The target is the cell division protein ZapA from Pseudomonadota; the sequence shown may be one domain of it.

Target sequence: MGQVTVTLNGRTYRLRCDDGEEQRLLALADYVREKVDGLVREFGQIGEDRLLLMACLLLSDELFECREQLLHGGRRPDYRDAAGGSSDRVRSAAR

Starting binder, the first working design: MSEEERLRRRLRRQILLYSVALSFLSEQAEREGNEEMMEAVRELERLLAKIKAAGSIEEVLREIRGFERALKKFRKRFFGDEEEENQ

Predicted structure:
């Protein structure tokens, strides 16, 4: 039985996993940590739960972008049926 | 995907994060009755509006730098200097 240790925003988590999954779990955790670290640098310590929510929003946006390109090649996302999607394409921040 | 499209996506994402973060900071200032902090959040909101109103990518980037400078001051003012003792 494998175990990895992850430090994220000053908290340490010990995670158990199947043998052979340690490096994958570390890579996943590393990706999340990079998002959280960037948010802390940018906004400060605004709350662990809020920082994690923002990290999840970042990851979700990346996922939507990937799925759009993978599933529908070229299909544009300028409509607003994604969760809360109020932003259209930013072209020089037009109104 | 072109270089310009990648930049536009990154800027859109950044603006979204600014909006969400300011919402959290506004809620905190209101809950604590911290008028000084509420005033600072309003200034950040004004700067965010400038980013959204910018007419070119060059203008957007310039306004973002101004926002980031103000945000850095905000962090130091309201979240303290705990890092100088901390490591």
């Amino acid at each position: 039985m494998g175990q990895v240790t992850v430090t994220l925003n000053g908290r340490t988590y010990r995670l158990r996993c199947d043998d052979g999954e340690e490096q994958r779990l570390l890579a996943l955790a590393d990706y999340v940590r990079e998002k959280v670290d960037g948010l802390v640098r940018e906004f400060g310590q605004i709350g662990e739960d809020r920082l994690l929510l923002m990290a999840c929003l970042l990851l979700s946006d990346e996922l939507f972008e990937c799925r759009e390109q993978l599933l529908h090649g070229g299909r544009r996302p300028d409509y607003r049926d994604a969760a809360g999607g109020s932003s259209d394409r930013v072209r020089s921040a037009a109104r | 995907m072109s270089e310009e499209e990648r930049l536009r996506r990154r800027l859109r994402r950044q603006i979204l994060l600014y909006s969400v973060a300011l919402s959290f900071l506004s809620e905190q200032a209101e809950r604590e009755g911290n008028e000084e902090m509420m005033e600072a959040v309003r200034e950040l909101e004004r700067l965010l509006a400038k980013i959204k109103a910018a007419g070119s990518i060059e203008e957007v980037l310039r306004e973002i730098r101004g926002f980031e400078r103000a945000l850095k001051k905000f962090r130091k003012r309201f979240f303290g200097d705990e890092e100088e003792e901390n490591q």

Every structure, contact and effect described here is computed, the effects being read from a structure prediction model, and none has been tested by experiment.

### Phe24Trp with Phe79Leu

Phe24, on the binder's first helix, rests against target Arg50 and Met54. Phe79, on its third helix, covers target Ile46. This variant changes both, to tryptophan and leucine. The verdict on the pair is a predicted equivalent binder, and the working design stays as it is. Trp24 now reaches target Ile46, Arg50, Leu53 and Met54, while Leu79 has no steady contact and Leu17 no longer touches target Leu39. The larger aromatic surface at 24 may offset what is given up elsewhere.

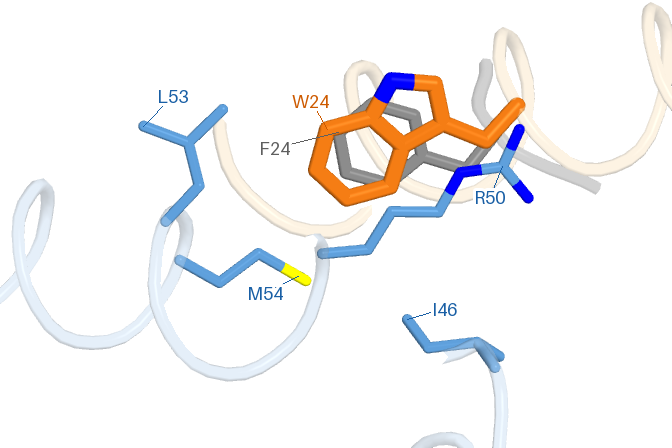
Close-up of Phe24Trp, with the old side chain gray, the new one orange and target residues Ile46, Arg50, Leu53 and Met54 blue. These views use one predicted model apiece and draw its polar contacts as dashes; the text counts only contacts that most of the models share.

### Arg8Lys with Arg13Lys

Both positions lie on the first helix. Arg8 has no steady target contact; Arg13 lies against target Leu58 and forms salt bridges with target Asp61 and Glu65. With both changed to lysine, the binder is likely on par with the working design, which is kept. Lys13 still covers Leu58, but neither salt bridge is seen, and the pose shifts so that Leu25 and Phe79 make additional contacts around target Gly44 to Ile46. Lysine preserves the positive charge beside an acidic patch, which may be enough here.

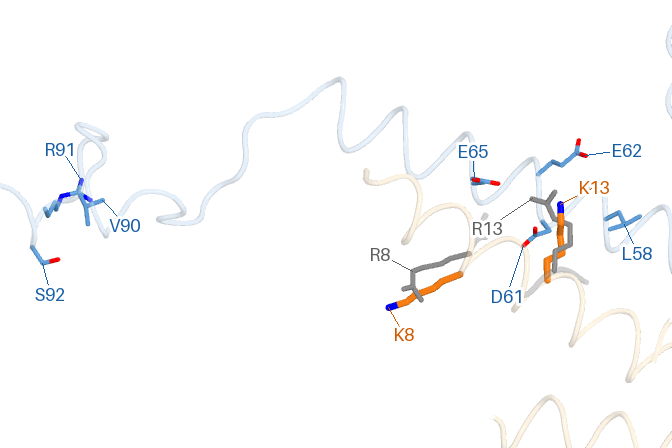
Close-up of Arg13Lys and Arg8Lys, with target residues including Leu58, Asp61, Glu62 and Glu65.

### Val20Asp with Ala21Asp

These neighbors sit mid-way along the first helix. Val20 lies against target Met54 and Leu57, and Ala21 against target Phe43. Here both become aspartate. With the two changes, the binder is expected to bind far less tightly, and the working design is retained. The model settles on no reliable placement for this variant, so no new contacts can be read. The likely reason is that two negative charges are poorly suited to a greasy surface, though the pair does not show which matters more.

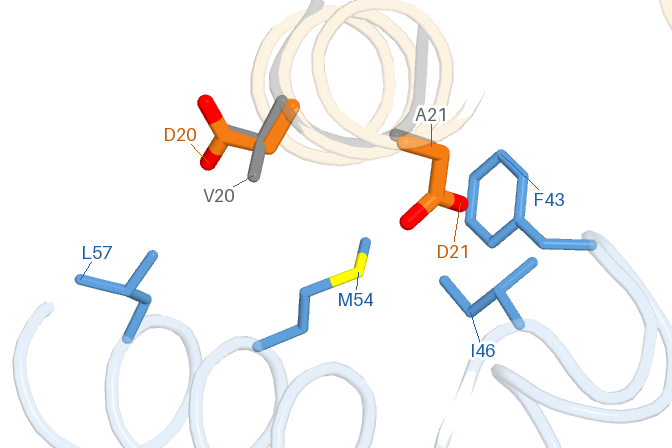
Close-up of Val20Asp and Ala21Asp, the variant laid onto the earlier design's pose, with target residues Phe43, Ile46, Met54 and Leu57.

### Arg13Trp with Ser56Asn

Arg13 is again the working design's contact to target Leu58, Asp61 and Glu65. Ser56, in a loop, has no steady target contact. With tryptophan and asparagine introduced, the predicted affinity for the target holds steady, and neither change is carried forward. Trp13 lies against target Leu57, Leu58 and Asp61 without a salt bridge, and Asn56 remains uninvolved. The pose shifts, with Phe24 and Leu25 now meeting target Ile46. Broad aromatic contact with the two leucines may compensate for the missing charge.

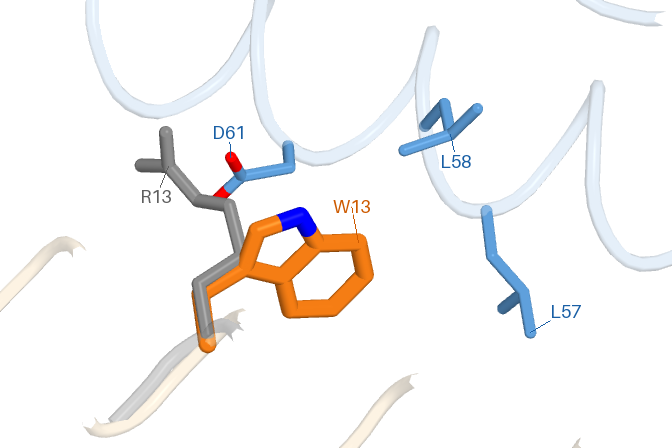
Close-up of Arg13Trp, the old binder laid onto the new pose, with target residues Leu57, Leu58 and Asp61.

### Gln14Ala with Ser56Thr

Gln14, on the first helix, only grazes target Glu42, and Ser56 has no steady contact. This variant places alanine at 14 and threonine at 56. Its affinity for the target is predicted to be maintained, so the working design does not change. Neither new residue contacts the target steadily, although a shift in pose brings Leu25 against target Ile46. Since Gln14 contributes so little contact in this pose, its removal plausibly costs little.

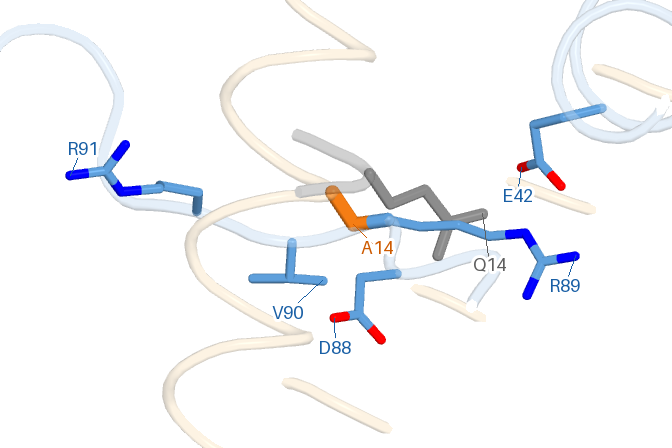
Close-up of Gln14Ala, with target residues including Glu42, Asp88, Arg89 and Arg91.

### Ser56Leu with Ile57Ala

Ser56 in the loop and Ile57 at the start of the third helix both lack steady target contacts. They become leucine and alanine. The verdict is a predicted equivalent binder, and the working design stands. The pose moves somewhat, but neither new side chain reaches the target. Two changes away from the interface would be expected to have little direct effect, which fits.

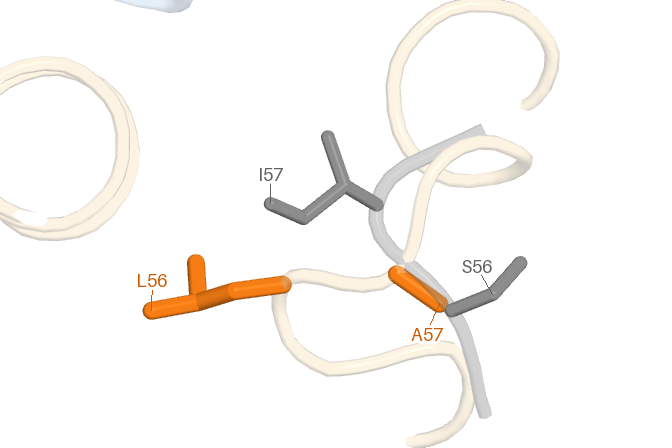
Close-up of Ser56Leu and Ile57Ala, the old binder laid onto the new pose, with no target residue close enough to be drawn.

### Leu71Arg with Arg75Met

Both residues are on the third helix. Leu71 lies against target Glu42 and Phe43. Arg75 touches these two and Gly44, and its side chain hydrogen-bonds to the backbone of target Arg41 and Glu42. With arginine at 71 and methionine at 75, the binder is likely on par with the working design, which is kept. Arg71 now hydrogen-bonds to the backbone of Glu42 while still covering Glu42 and Phe43; Met75 touches only Phe43. The polar role appears to pass from one position to the other, which may explain the balance.

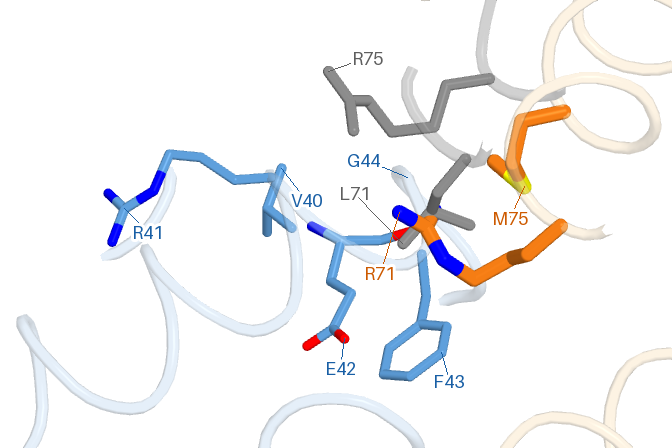
Close-up of Arg75Met and Leu71Arg, with target residues Val40, Arg41, Glu42, Phe43 and Gly44.

### Ile57Ser

Ile57, which has no steady target contact, is changed alone, to serine. The binder is expected to bind just as tightly, and the change is not adopted. Ser57 also stays clear of the target. The pose shifts, and Leu71 and Arg75 no longer rest against target Glu42, but the prediction registers no net cost. This agrees with position 57 having no direct part in the interface.

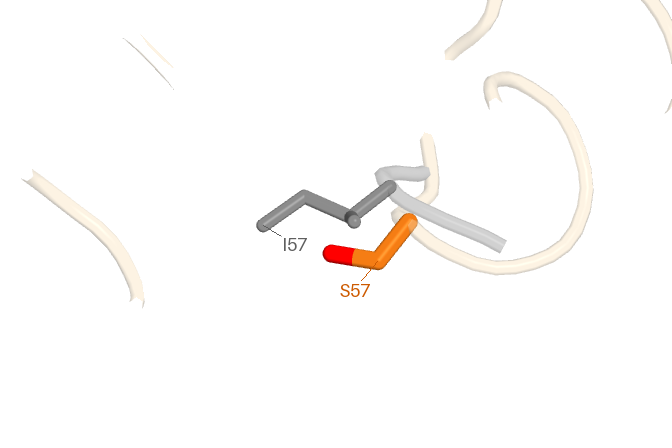
Close-up of Ile57Ser, the old binder laid onto the new pose, with no target residue close enough to be drawn.

### Val60Thr with Glu68Lys

Both positions are on the third helix. Val60 has no steady target contact, while Glu68 sits near target Glu42, a residue of like charge. They become threonine and lysine. With both introduced, the predicted affinity rises, and the pair enters the working design. Lys68 makes only marginal contact with Glu42, Thr60 makes none, and Tyr18 now rests against Glu42. Replacing a negative charge with a positive one beside Glu42 probably eases repulsion, but the two changes are not separated, so neither can be credited alone.

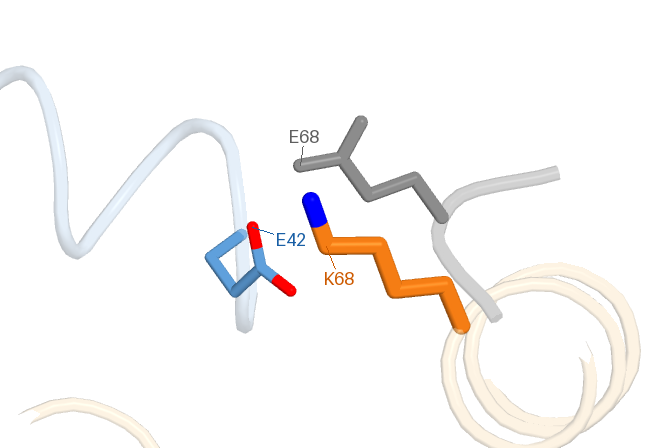
Close-up of Glu68Lys, with target residue Glu42.

### Phe24Leu with Arg75Leu

Phe24 still lies against target Arg50 and Met54, and Arg75 still covers Glu42 and Phe43 while hydrogen-bonding to the backbone of target Arg41 and Glu42. Both become leucine. Affinity for the target is predicted to worsen, and the working design is kept. Leu24 touches the same two target residues, whereas Leu75 keeps only Phe43. The combined loss of an aromatic ring and of polar contacts may be responsible, though the variant cannot divide the cost between them.

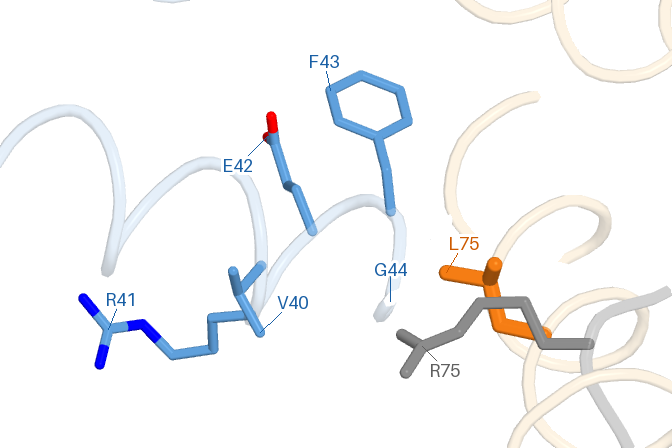
Close-up of Arg75Leu, with target residues Val40, Arg41, Glu42, Phe43 and Gly44.

### Lys68Tyr with Leu71His

Lys68 grazes target Glu42, and Leu71 lies against Glu42 and Phe43. This variant has tyrosine at 68 and histidine at 71. The verdict is a predicted impaired binder, and neither change is kept. Tyr68 still only grazes Glu42, His71 touches Phe43 alone, and Tyr18 leaves Glu42, although Gln14 gains a hydrogen bond to it. Losing the positive charge near Glu42 and a greasy side chain near Phe43 may both contribute; their shares are unknown.

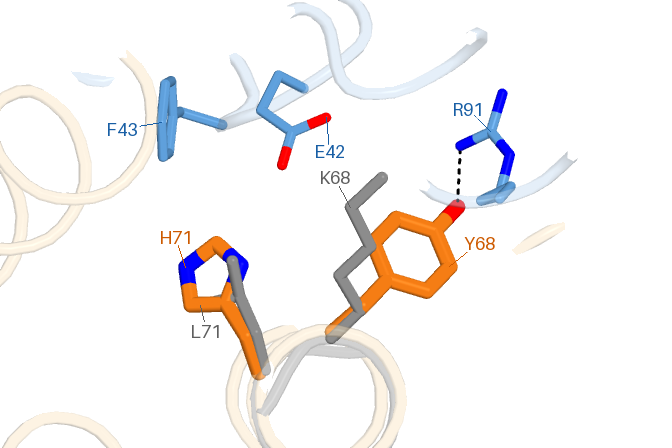
Close-up of Leu71His and Lys68Tyr, the old binder laid onto the new pose, with target residues Glu42, Phe43 and Arg91.

### Arg9Ile

Arg9, near the start of the first helix, lies against target Glu65. It is changed alone, to isoleucine. The variant is likely on par with the working design, which is retained. Ile9 only grazes Glu65, and in the shifted pose Arg13 no longer forms its salt bridge with that residue. Positive charge at position 9 therefore seems dispensable, perhaps because other arginines lie close by on the same helix.

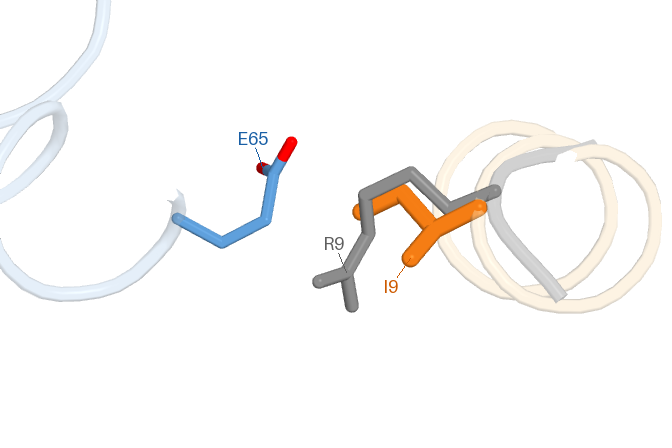
Close-up of Arg9Ile, with target residue Glu65.

### Arg8Asn with Tyr18Asp

Arg8 has no steady target contact. Tyr18, on the first helix, lies against target Glu42 and Phe43 and hydrogen-bonds to Glu42. They become asparagine and aspartate. The binder is expected to bind just as tightly, and the working design is unchanged. Asp18 brings a negative charge close to Glu42, yet in the shifted pose Lys68 forms a salt bridge with Glu42 and Gln14 a hydrogen bond. These new polar contacts may offset the repulsion.

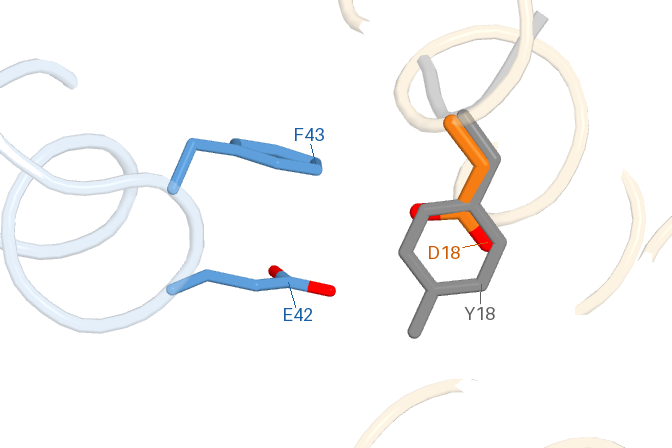
Close-up of Tyr18Asp, the old binder laid onto the new pose, with target residues Glu42 and Phe43.

### Leu25Tyr

Leu25, on the first helix, makes slight contact with target Ile46. It is changed alone, to tyrosine. With this change introduced, the predicted affinity rises, and Tyr25 joins the working design. Its side chain lies against Ile46 and hydrogen-bonds to the backbone of target Phe43, while Tyr18 no longer rests against Glu42. Tyrosine offers both an aromatic face and a polar group, which probably suits this mixed site better than leucine.

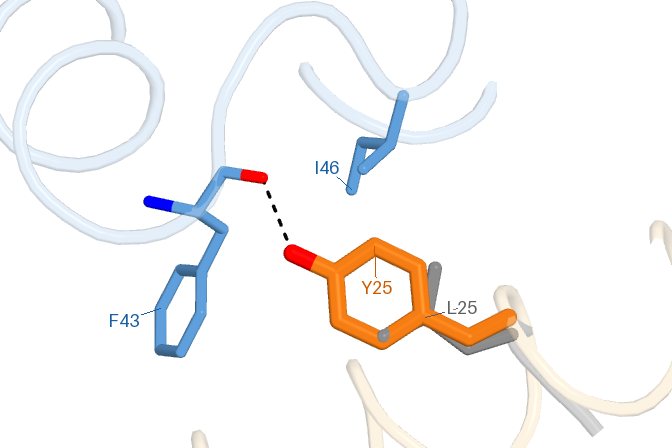
Close-up of Leu25Tyr, with target residues Phe43 and Ile46.

### Val20Tyr with Phe24Asp

Val20 lies against target Met54, and Phe24 against Arg50 and Met54. They become tyrosine and aspartate. Affinity is predicted to worsen sharply, and the working design is kept. Tyr20 touches Arg50, Met54 and Leu57; Asp24 meets Ile46 and Arg50 and hydrogen-bonds to the backbone of target Gly47. The contacts alone do not explain so large a loss. A bulky ring at 20 and a charge in place of an aromatic at 24 are both plausible causes.

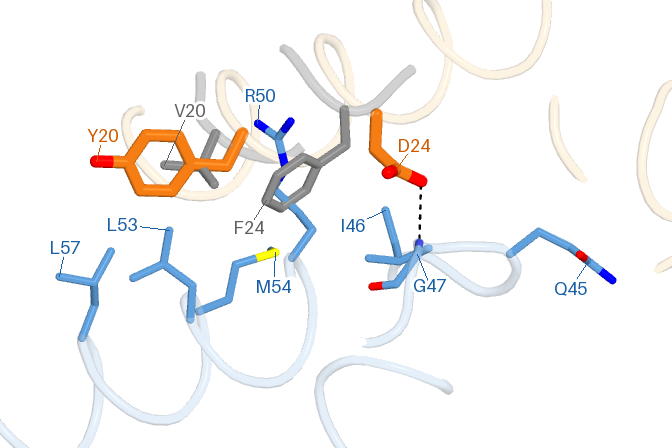
Close-up of Phe24Asp and Val20Tyr, with target residues including Ile46, Gly47, Arg50, Met54 and Leu57.

### Arg9Met

Arg9 now makes marginal contact with target Glu65 and Gln69. Methionine replaces it, with no other change. The verdict is a predicted equivalent binder, and the working design stands. Met9 lies more firmly against Glu65. Its flexible, uncharged chain probably trades charge attraction for surface contact at little net effect.

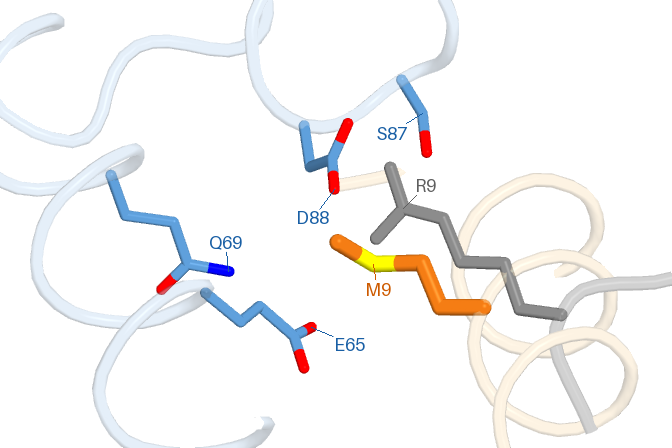
Close-up of Arg9Met, with target residues Glu65, Gln69, Ser87 and Asp88.

### Arg75Gln with Phe79Leu

Arg75 covers target Glu42 and Phe43 and hydrogen-bonds to the backbone of Arg41 and Glu42; Phe79 grazes target Gln45. They become glutamine and leucine. The variant is likely on par with the working design, which is kept. Gln75 hydrogen-bonds to the backbone of Glu42 and Phe43 and still covers Phe43, while Leu79 grazes Phe43. Glutamine remains polar, which may be why the loss of charge is tolerated.

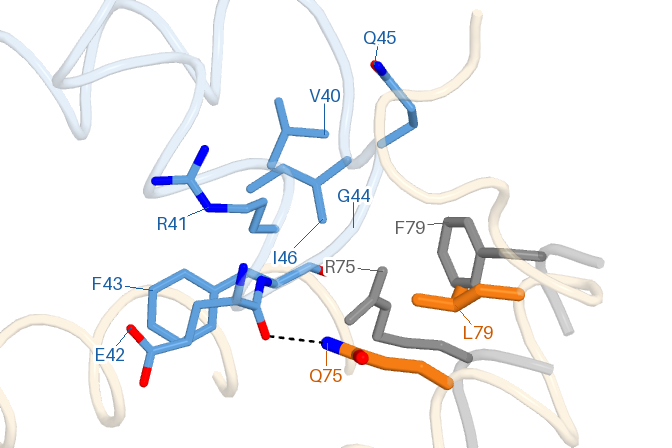
Close-up of Arg75Gln and Phe79Leu, with target residues including Arg41, Glu42, Phe43, Gly44 and Ile46.

### Arg9Ile with Gln28Glu

Arg9 grazes target Glu65 and Gln69, and Gln28, further along the first helix, grazes target Arg50. They become isoleucine and glutamate. With both, the binder is expected to bind more tightly, and the pair is adopted. Ile9 lies against Glu65, Glu28 forms a salt bridge with Arg50, and Arg13 loses its bridge to Glu65. The new charge pairing is a likely contributor, especially as Arg9Ile alone made no difference in an earlier working design, but the two are not separated here.

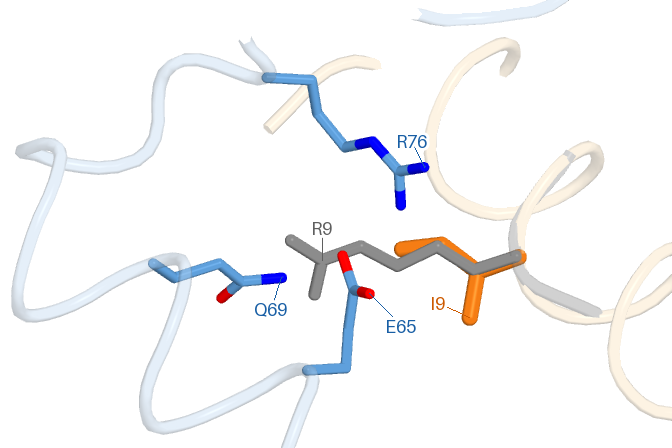
Close-up of Arg9Ile, the old binder laid onto the new pose, with target residues Glu65, Gln69 and Arg76.

### The final design

The last variant is the best overall. It carries Arg9Ile, Leu25Tyr, Gln28Glu, Val60Thr and Glu68Lys, and is predicted to be a far better binder than the start.

Final binder: MSEEERLRIRLRRQILLYSVALSFYSEEAEREGNEEMMEAVRELERLLAKIKAAGSIEETLREIRGFKRALKKFRKRFFGDEEEENQ

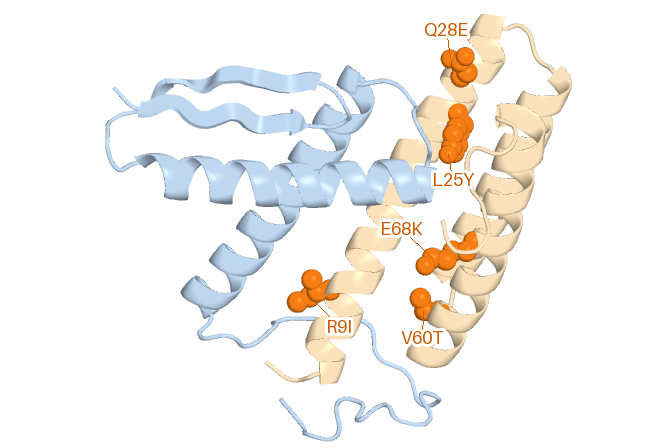
The whole final complex, target pale blue and binder pale orange, with side chains that differ from the start as orange spheres.

### What this target wants from a binder

The predictions favor a first helix with a greasy face against target Phe43, Met54, Leu57 and Leu58. Leu17, Val20, Ala21 and Phe24 supply it. Acidic residues at 20 and 21 together, or a tyrosine at 20 with an aspartate at 24, are best avoided. Position 24 accepts tryptophan, and probably prefers an aromatic, though leucine was tried only alongside a change at 75. Leu17 itself was never varied.

The clearest single lesson is at 25, where tyrosine is favored for combining contact with target Ile46 and a hydrogen bond to the backbone of Phe43.

Charge should complement the target. Glutamate at 28 appears to suit Arg50, and lysine at 68 appears to suit Glu42 better than glutamate does, although each arrived with a partner. Near Asp61 and Glu65, positions 9 and 13 are forgiving: isoleucine or methionine serves at 9, and lysine or tryptophan at 13. Position 18 also tolerates aspartate when Lys68 is nearby.

On the third helix, 71 and 75 should together cover Phe43 and keep a polar side chain within reach of the backbone around Glu42. Glutamine can stand in for arginine at 75, and methionine can when 71 is arginine; leucine at 75 and histidine at 71 each appear only in weaker pairs. Positions 56 and 57 lie away from the interface and offer little to gain.